The starting design is a 90-residue helical minibinder that rests its third and fourth helices against strands and loops of the CRISPR-associated exonuclease Cas4 from Pyrobaculum.

Target sequence: MKHYLYCPGIIAAKRIGAEEPPAEYLSERRPLPPELAAGYRRVEAEVPLRRPSLRGVADYIAVDRWGGVVPIETKAGPGPPATPEIYQLAAYMWMAETRGPVRYGILIKDKPHTIPYTPDLAEALMTIIKNIAQIYAGRDPPYVTRRCAACGYARHCIYKNTRRA

Starting binder sequence: MSKEAEKLKKEFERLFKKAVKSGSKEAKKEVIKFMSENLDNEEFRDYLEYFFYKPSYKNKLAAILFAYFIELLRDYNSDREKLKEYVESL

Predicted complex (target, then binder):
Amino acid sequence: MKHYLYCPGIIAAKRIGAEEPPAEYLSERRPLPPELAAGYRRVEAEVPLRRPSLRGVADYIAVDRWGGVVPIETKAGPGPPATPEIYQLAAYMWMAETRGPVRYGILIKDKPHTIPYTPDLAEALMTIIKNIAQIYAGRDPPYVTRRCAACGYARHCIYKNTRRA
Amino acid sequence: MSKEAEKLKKEFERLFKKAVKSGSKEAKKEVIKFMSENLDNEEFRDYLEYFFYKPSYKNKLAAILFAYFIELLRDYNSDREKLKEYVESL
Repeated sequence: MKHYLYCPGIIAAKRIGAEEPPAEYLSERRPLPPELAAGYRRVEAEVPLRRPSLRGVADYIAVDRWGGVVPIETKAGPGPPATPEIYQLAAYMWMAETRGPVRYGILIKDKPHTIPYTPDLAEALMTIIKNIAQIYAGRDPPYVTRRCAACGYARHCIYKNTRRA
Repeated sequence: MSKEAEKLKKEFERLFKKAVKSGSKEAKKEVIKFMSENLDNEEFRDYLEYFFYKPSYKNKLAAILFAYFIELLRDYNSDREKLKEYVESL
């Protein structure tokens, strides 16, 4: 999910066997604020999740007082939730539906942000999942990043810098 | 349900329907403000929990308002001054 949102060309590189750079693997999970954790009936850390086309390890999965399943992700960095972070959390919300009803997730940066699992978000996520599957089946990526210099996959990417003016 | 709580429920439902009909940011803020101002009424909190728990999450506005309600309830339980500051920022 994060790779697609940075650049769909990364998915095409992974299709031909390019290895994931270590920086993605080193994303650090942070402890939950105790007052946040106290609001939930149960919280599990480092929870493996999978569904067709996606797998990952959620930083936390909580069960709220209504019995809902709540993915919680911690991210470094200031400011409001970024679009890639929202869709990463949405992917965990979609995968967490295998464990129970999901209505929202929490993205923790400087403070907790509650991200509703809206129909619009779910539809956008399904489109991304479909596009990922199609790229794995050989389709060209729908766009490429303008930030190829920061991309760990640039060595293997036939699309790098195609959108640079 | 007490007469006071029933009045709050009816007003919430009126504001919610207004927000669904208009789709405006202002109407949504009215709902959020009304919820935040009336969390002291336990029966109204129980009603809101019931309202958002049913499968209304398929409504975009209801899903968004549920997220605000979760945050409001968190602040109500742990930091009432932060809740007040948030409402004033609306």

Every structure and binding outcome described here is computed, not measured.

On the binder's helix 3, Glu49 forms a salt bridge with the target's Arg65 and leans on its Trp66. Binder Tyr53 also lies against Trp66, hydrogen-bonds to that residue's backbone, and uses its own backbone to bond with target Arg103. In the loop that follows, Tyr57 rests on the same arginine.

Along helix 4, Lys60 pairs with target Asp120, Ala63 sits on target Thr118, and Ala67 meets target Thr114 and Pro116. Phe66 and Ile70 cover the target's Trp66 and Tyr104, with Phe66 also reaching Arg103. Further along, Glu71 hydrogen-bonds to target Thr114 and Arg74 lies against target Leu36. Each mutant is built from, and compared with, the best design so far, which we'll call the template.

The first mutation is Ile70 to Trp, at the binder position that touches target Trp66 and Tyr104. In the prediction, this variant looks like a far worse binder than the template. It has no reliable bound arrangement, so there are no new contacts to inspect. A plausible explanation is that the large indole ring cannot fit where a compact isoleucine does.

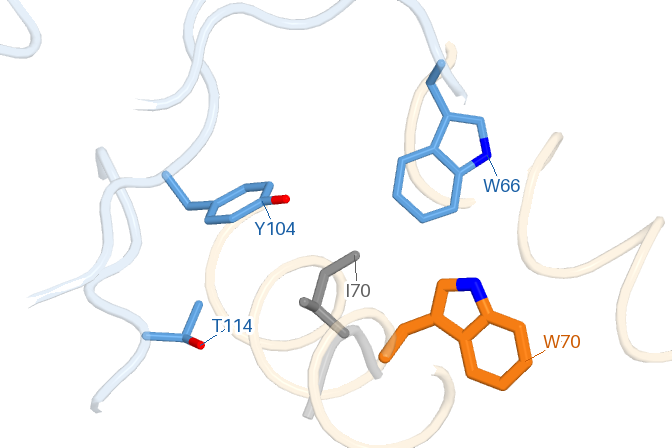
Ile70 to Trp, overlaid on the template's pose, with the old side chain in gray, the new one in orange, and target Trp66, Tyr104 and Thr114 in blue. The close-ups each come from a single predicted structure, whose polar contacts are dashed; a bond that most other predictions lack is treated as absent in the text.

Tyr53 to Leu replaces the binder residue that hydrogen-bonds with target Trp66 and Arg103. Under this mutation, predicted affinity goes up, and the mutant becomes the template. Leucine nestles against both target residues without those hydrogen bonds, which suggests that nonpolar contact is enough in this setting.

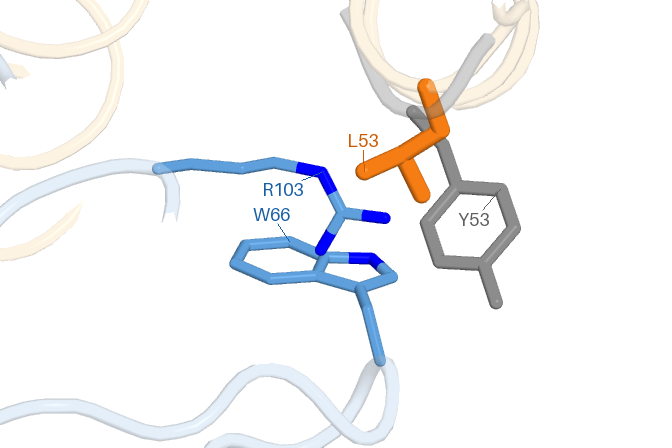
Tyr53 to Leu beside target Trp66 and Arg103.

The next mutant combines Asn59 to Phe, Ile64 to Tyr and Leu73 to Asp. Asn59 has no lasting contact with the target, Ile64 grazes target Pro116 and Thr118, and Leu73 grazes target Arg65 and Trp66. Once these mutations are made, the binder is expected to grip far more loosely than the template does. No convincing complex emerges. Trading a hydrophobic helix residue for a charged one could unsettle helix 4, as could the added rings, but their effects cannot be separated.

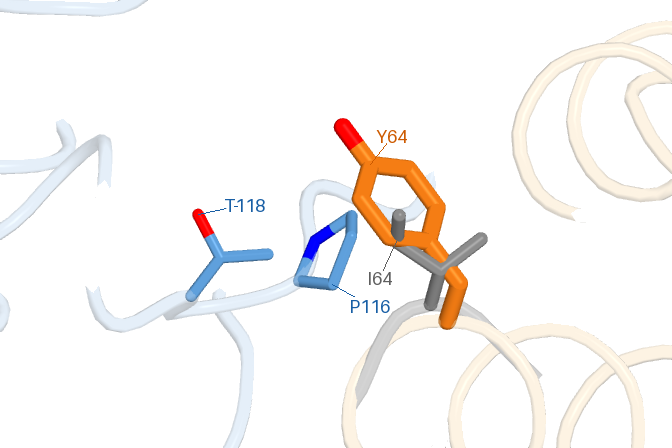
Ile64 to Tyr near target Pro116 and Thr118.

Lys60 to Asn shortens a binder side chain that currently lies across target Thr118 and Asp120, making a salt bridge with the latter. As modelled, this variant looks like a better binder than the template, and it is carried forward. Asn60 stays against Asp120 and hydrogen-bonds to both its side chain and its backbone. An exposed salt bridge on a flexible lysine is often worth little, so a short amide with well-aimed bonds may be the firmer anchor.

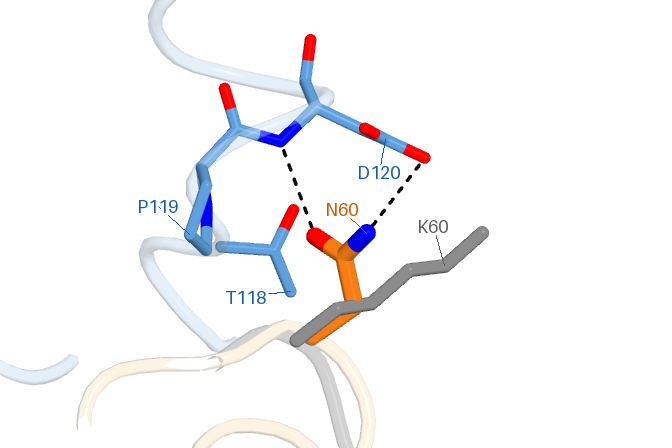
Lys60 to Asn with target Thr118, Pro119 and Asp120.

Asn60 to Leu exchanges that amide, bonded to target Asp120, for a hydrocarbon of similar size. With this mutation, computed affinity drops sharply. Leu60 settles on target Thr118 and loses the bonds to Asp120, so the asparagine's value probably lies in its polar groups.

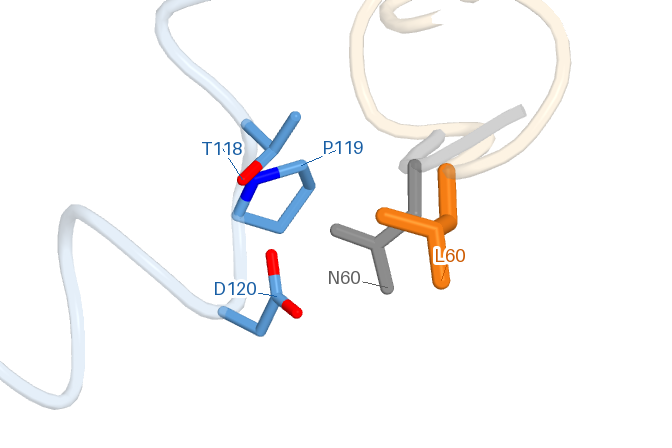
Asn60 to Leu with target Thr118, Pro119 and Asp120.

Asn60 to Pro puts a rigid ring in place of the same partner of target Asp120. Once it is made, the binder is predicted to hold on much more loosely than the template does. Proline only brushes target Thr118. Like leucine, it has no side-chain group for hydrogen bonding, and it may also constrain the start of helix 4. The template keeps Asn60.

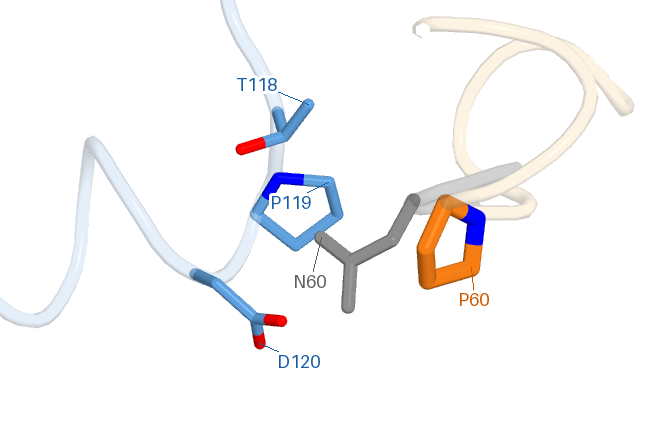
Asn60 to Pro with target Thr118, Pro119 and Asp120.

Val20 to Glu, Glu49 to Ile and Leu53 to Tyr arrive together. Val20, on helix 1, makes no consistent target contact. Glu49 has its salt bridge to target Arg65 and both touches and hydrogen-bonds to Trp66, while Leu53 lies on target Trp66 and Arg103. This variant looks like a better binder than the template in the prediction, so all three mutations are kept.

Glu20 stays out of the interface, and Ile49 retains the contact with Trp66 without the polar bonds. The restored Tyr53 sits differently than it did at the start: it hydrogen-bonds to target Asp64 and touches Gly68, Pro101 and Arg103, with its backbone again bonded to Arg103. That arginine also gains a bond to the backbone of binder Phe52 and contact with binder Lys58, despite their like charges, while binder Phe66 and Ile70 leave Trp66. Since leucine beat tyrosine earlier, the best choice at 53 may depend on its neighbours, though no single mutation can take the credit.

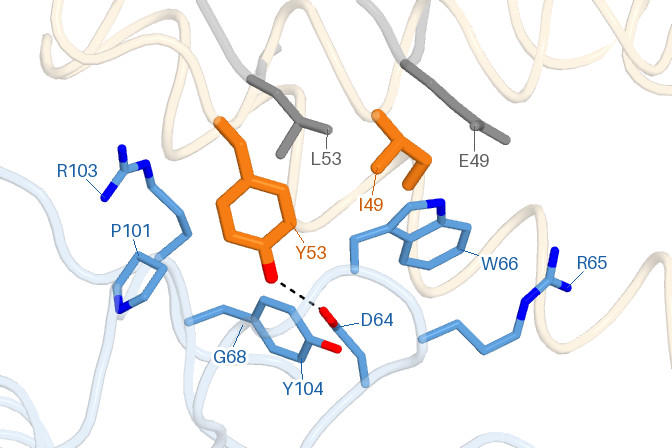
Leu53 to Tyr and Glu49 to Ile among target Asp64, Arg65, Trp66, Gly68, Pro101 and Arg103.

Glu71 to Asp trims a carbon from the binder side chain that rests on target Thr114 and bonds to its hydroxyl and backbone. Under this mutation, predicted affinity holds steady, and the template is unchanged. Asp71 keeps only the side-chain bond. Elsewhere, binder Asp46 gains a salt bridge with target Arg65, and binder Arg74 reaches target Pro112, perhaps offsetting the loss.

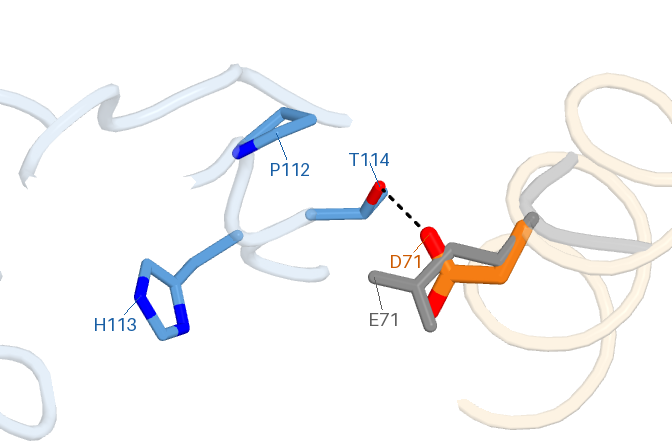
Glu71 to Asp beside target Pro112, His113 and Thr114.

Pro55 to Leu alters a residue in the binder's helix 3 that only skims target Arg103. Once this mutation is made, the binder is expected to grip more tightly than the template does, and Leu55 is adopted. The leucine itself has no regular contact with the target, but its surroundings shift. Binder Tyr53 trades target Pro101 for Trp66, Tyr57 settles on target Arg103, and Asn60 picks up target Pro119. Binder Phe52 loses its bond to Arg103, and the charge of Lys58 no longer crowds that arginine. Proline tends to distort helices, so the benefit may be indirect, through a backbone that seats its other residues better.

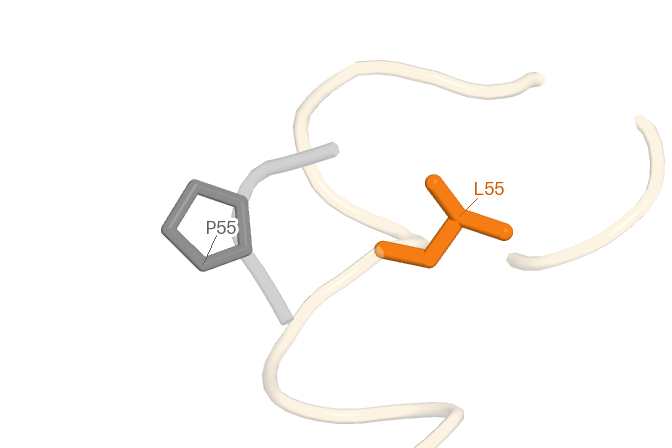
Pro55 to Leu, with the earlier binder overlaid on the new pose and no target residue close enough to draw.

Tyr53 to Gln changes a binder residue that now bonds to target Asp64 and Arg103 while lying against Trp66, Gly68 and Arg103. The modelled variant looks like a much worse binder than the template, and its position on the target is uncertain. Glutamine can form hydrogen bonds, but it lacks the broad nonpolar surface of tyrosine or leucine, which is probably what this site needs.

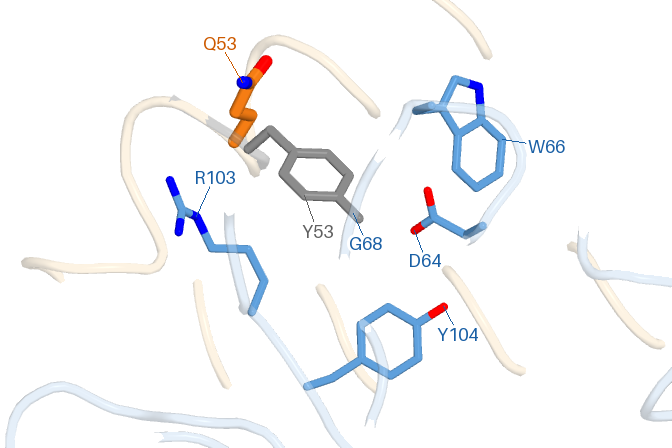
Tyr53 to Gln, overlaid on the template's pose, with target Asp64, Trp66, Gly68, Arg103 and Tyr104.

Another mutant joins Phe52 to Tyr, Tyr57 to Phe and Ala67 to Ile. In the template, Phe52 lightly touches target Arg103, Tyr57 rests on it, and Ala67 sits against target Thr114 and Pro116. Under these mutations, computed affinity falls steeply.

Tyr52 remains marginal, Phe57 spreads onto target Pro101 and Val102, and Ile67 adds target Tyr104. However, binder Ile70 loses target Thr114 while gaining Trp66, and Glu71 loses its hydrogen bonds to Thr114. The extra bulk at 67 may lever helix 4 away from that strand, although this mutant does not isolate it. Added contacts can come at the cost of more useful ones.

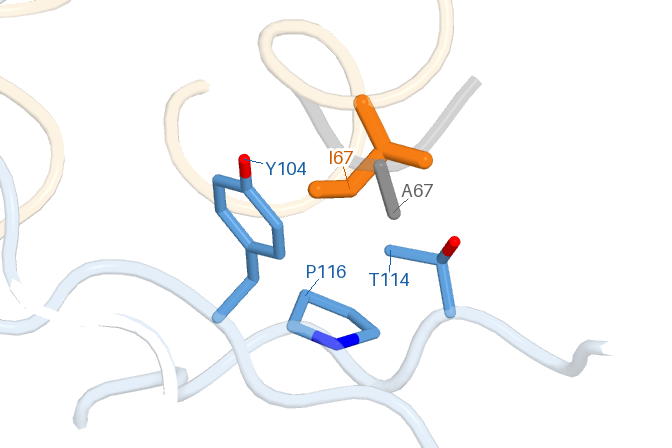
Ala67 to Ile against target Tyr104, Thr114 and Pro116.

Glu71 to Asp comes up again, now on the template carrying Leu55, where the glutamate still bonds to the side chain and backbone of target Thr114. Once it is made, the binder is predicted to grip about as tightly as the template does, so Glu71 stays. Asp71 again keeps the side-chain bond, while binder Arg74 adds its own bond to Thr114 and Phe66 meets target Tyr104. Either acid seems able to serve here.

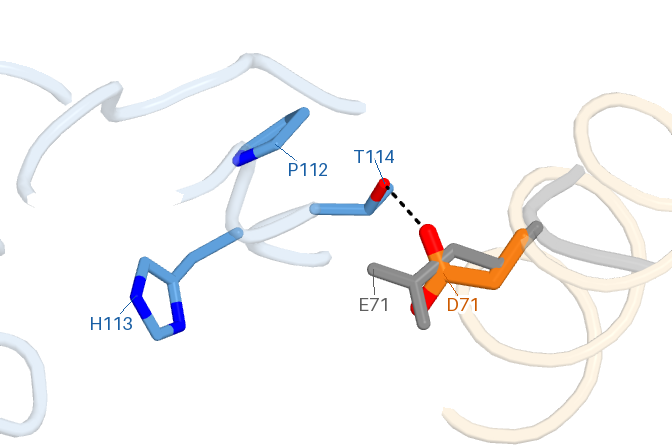
Glu71 to Asp near target Pro112, His113 and Thr114.

Arg74 to Met removes the charge from the binder residue lying on target Leu36. This variant looks like a worse binder than the template in the prediction. Methionine still touches Leu36, so the contacts do not explain the decline. Arginine's polar tip may simply suit this end of the interface better.

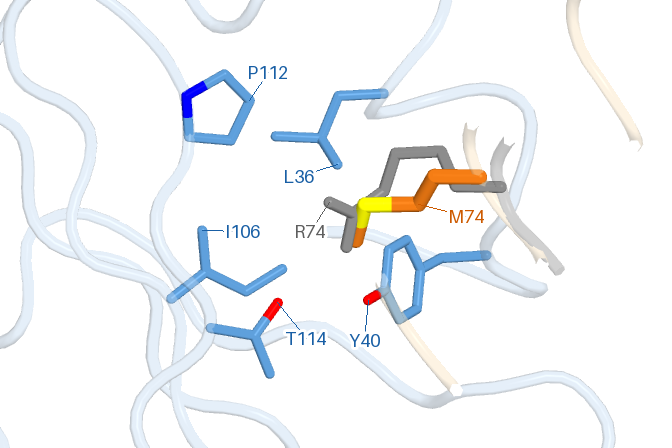
Arg74 to Met with target Leu36, Tyr40, Ile106, Pro112 and Thr114.

Arg74 to Phe places an aromatic ring at the same contact with target Leu36. Under this mutation, predicted affinity goes far down, and no dependable binding mode is found. Like methionine, phenylalanine gives up the charge, and its stiff ring may be harder still to accommodate. Arg74 remains.

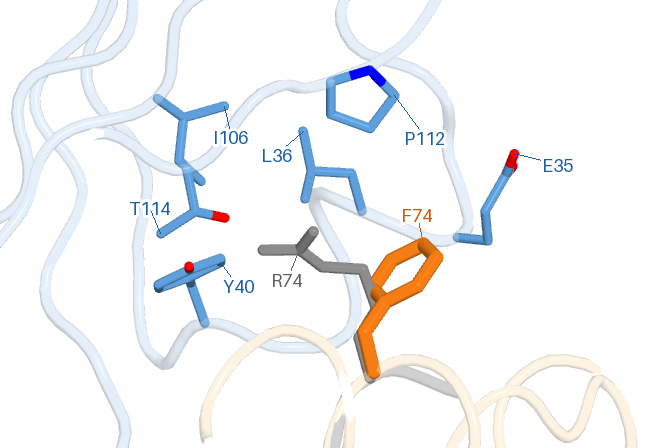
Arg74 to Phe, overlaid on the template's pose, with target Glu35, Leu36, Tyr40 and Ile106 among the residues shown.

Glu71 to Leu swaps the binder acid bonded to target Thr114 for a nonpolar side chain. Once this change is made, the binder is expected to grip far more loosely than the template does. The mutant cannot be placed on the target with any certainty. Because aspartate is tolerated and leucine is not, a hydrogen bond to Thr114 is the likely requirement.

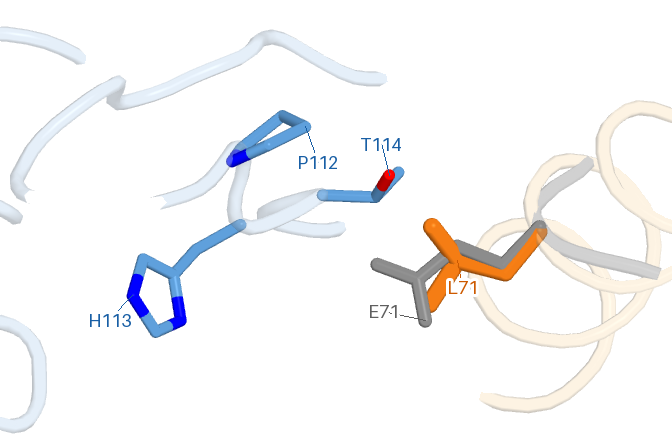
Glu71 to Leu, overlaid on the template's pose, with target Pro112, His113 and Thr114.

Ser56 to Pro, Asn60 to Val and Ala67 to Leu are made at once. Ser56 grazes target Arg103, Tyr117 and Pro119, Asn60 touches target Pro119 and bonds to Asp120, and Ala67 faces target Thr114 and Pro116. As modelled, this variant looks like a far worse binder than the template, with no well-defined complex. Each mutation is a suspect: proline can disrupt a helix, valine's side chain cannot bond to Asp120, and leucine adds bulk at a close contact.

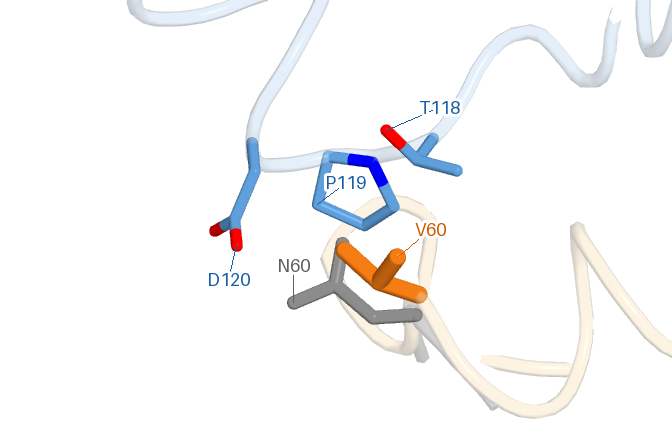
Asn60 to Val, overlaid on the template's pose, with target Thr118, Pro119 and Asp120.

Ile70 to Phe enlarges a binder side chain that now sits on target Tyr104 and Thr114. Under this mutation, computed affinity drops a long way, and the bound arrangement becomes unreliable. Together with the tryptophan result, this suggests there is too little room for an aromatic ring.

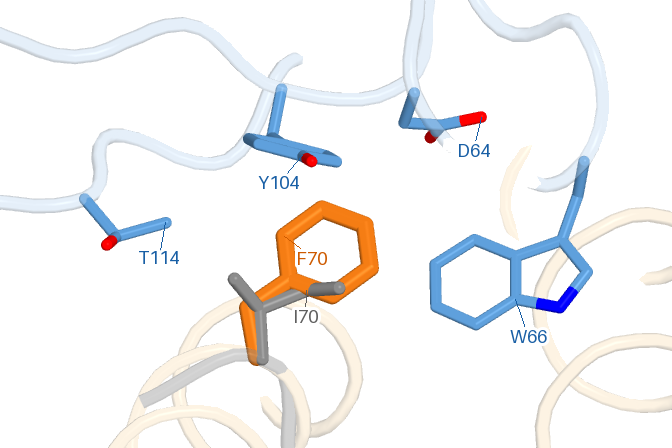
Ile70 to Phe, overlaid on the template's pose, with target Asp64, Trp66, Tyr104 and Thr114.

The best design overall is the template established by Pro55 to Leu. It differs from the start by Val20 to Glu, Glu49 to Ile, Pro55 to Leu and Lys60 to Asn, with position 53 back at tyrosine. Its interface is modelled with confidence, and it is predicted to bind far better than the starting design.

Final binder sequence: MSKEAEKLKKEFERLFKKAEKSGSKEAKKEVIKFMSENLDNEEFRDYLIYFFYKLSYKNNLAAILFAYFIELLRDYNSDREKLKEYVESL

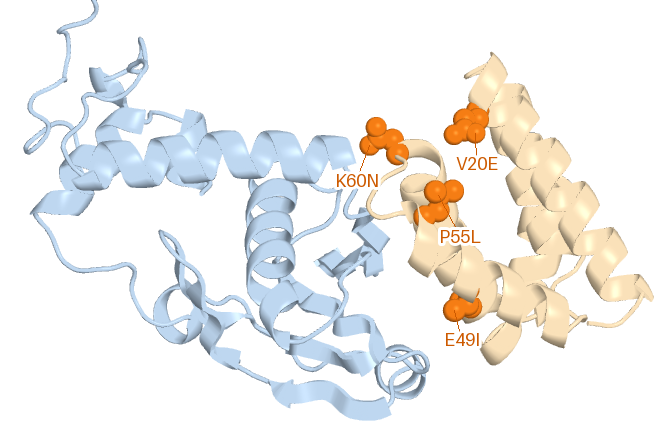
The whole final complex, with the target in pale blue, the binder in pale orange and the side chains that differ from the start as orange spheres.

For this face of Cas4, the predictions favor a polar anchor toward each end of the binder's helix 4: asparagine at 60 to bond with target Asp120, and glutamate or aspartate at 71 to bond with target Thr114. Between them, the best design keeps compact side chains, with alanine at 63 and 67 and isoleucine at 70, though the evidence is direct only for 70. At 74, beside target Leu36, arginine is preferred to methionine or phenylalanine.

Around the target's Trp66 and Arg103, the predictions favor a substantial nonpolar surface at binder position 53. In the best design that is a tyrosine, which also reaches target Asp64 and is flanked by binder Ile49 and Tyr57, with leucine replacing proline at 55. The changes to avoid are aromatic rings at 70, glutamine at 53, nonpolar replacements at 60, 71 or 74, and probably extra bulk at 67.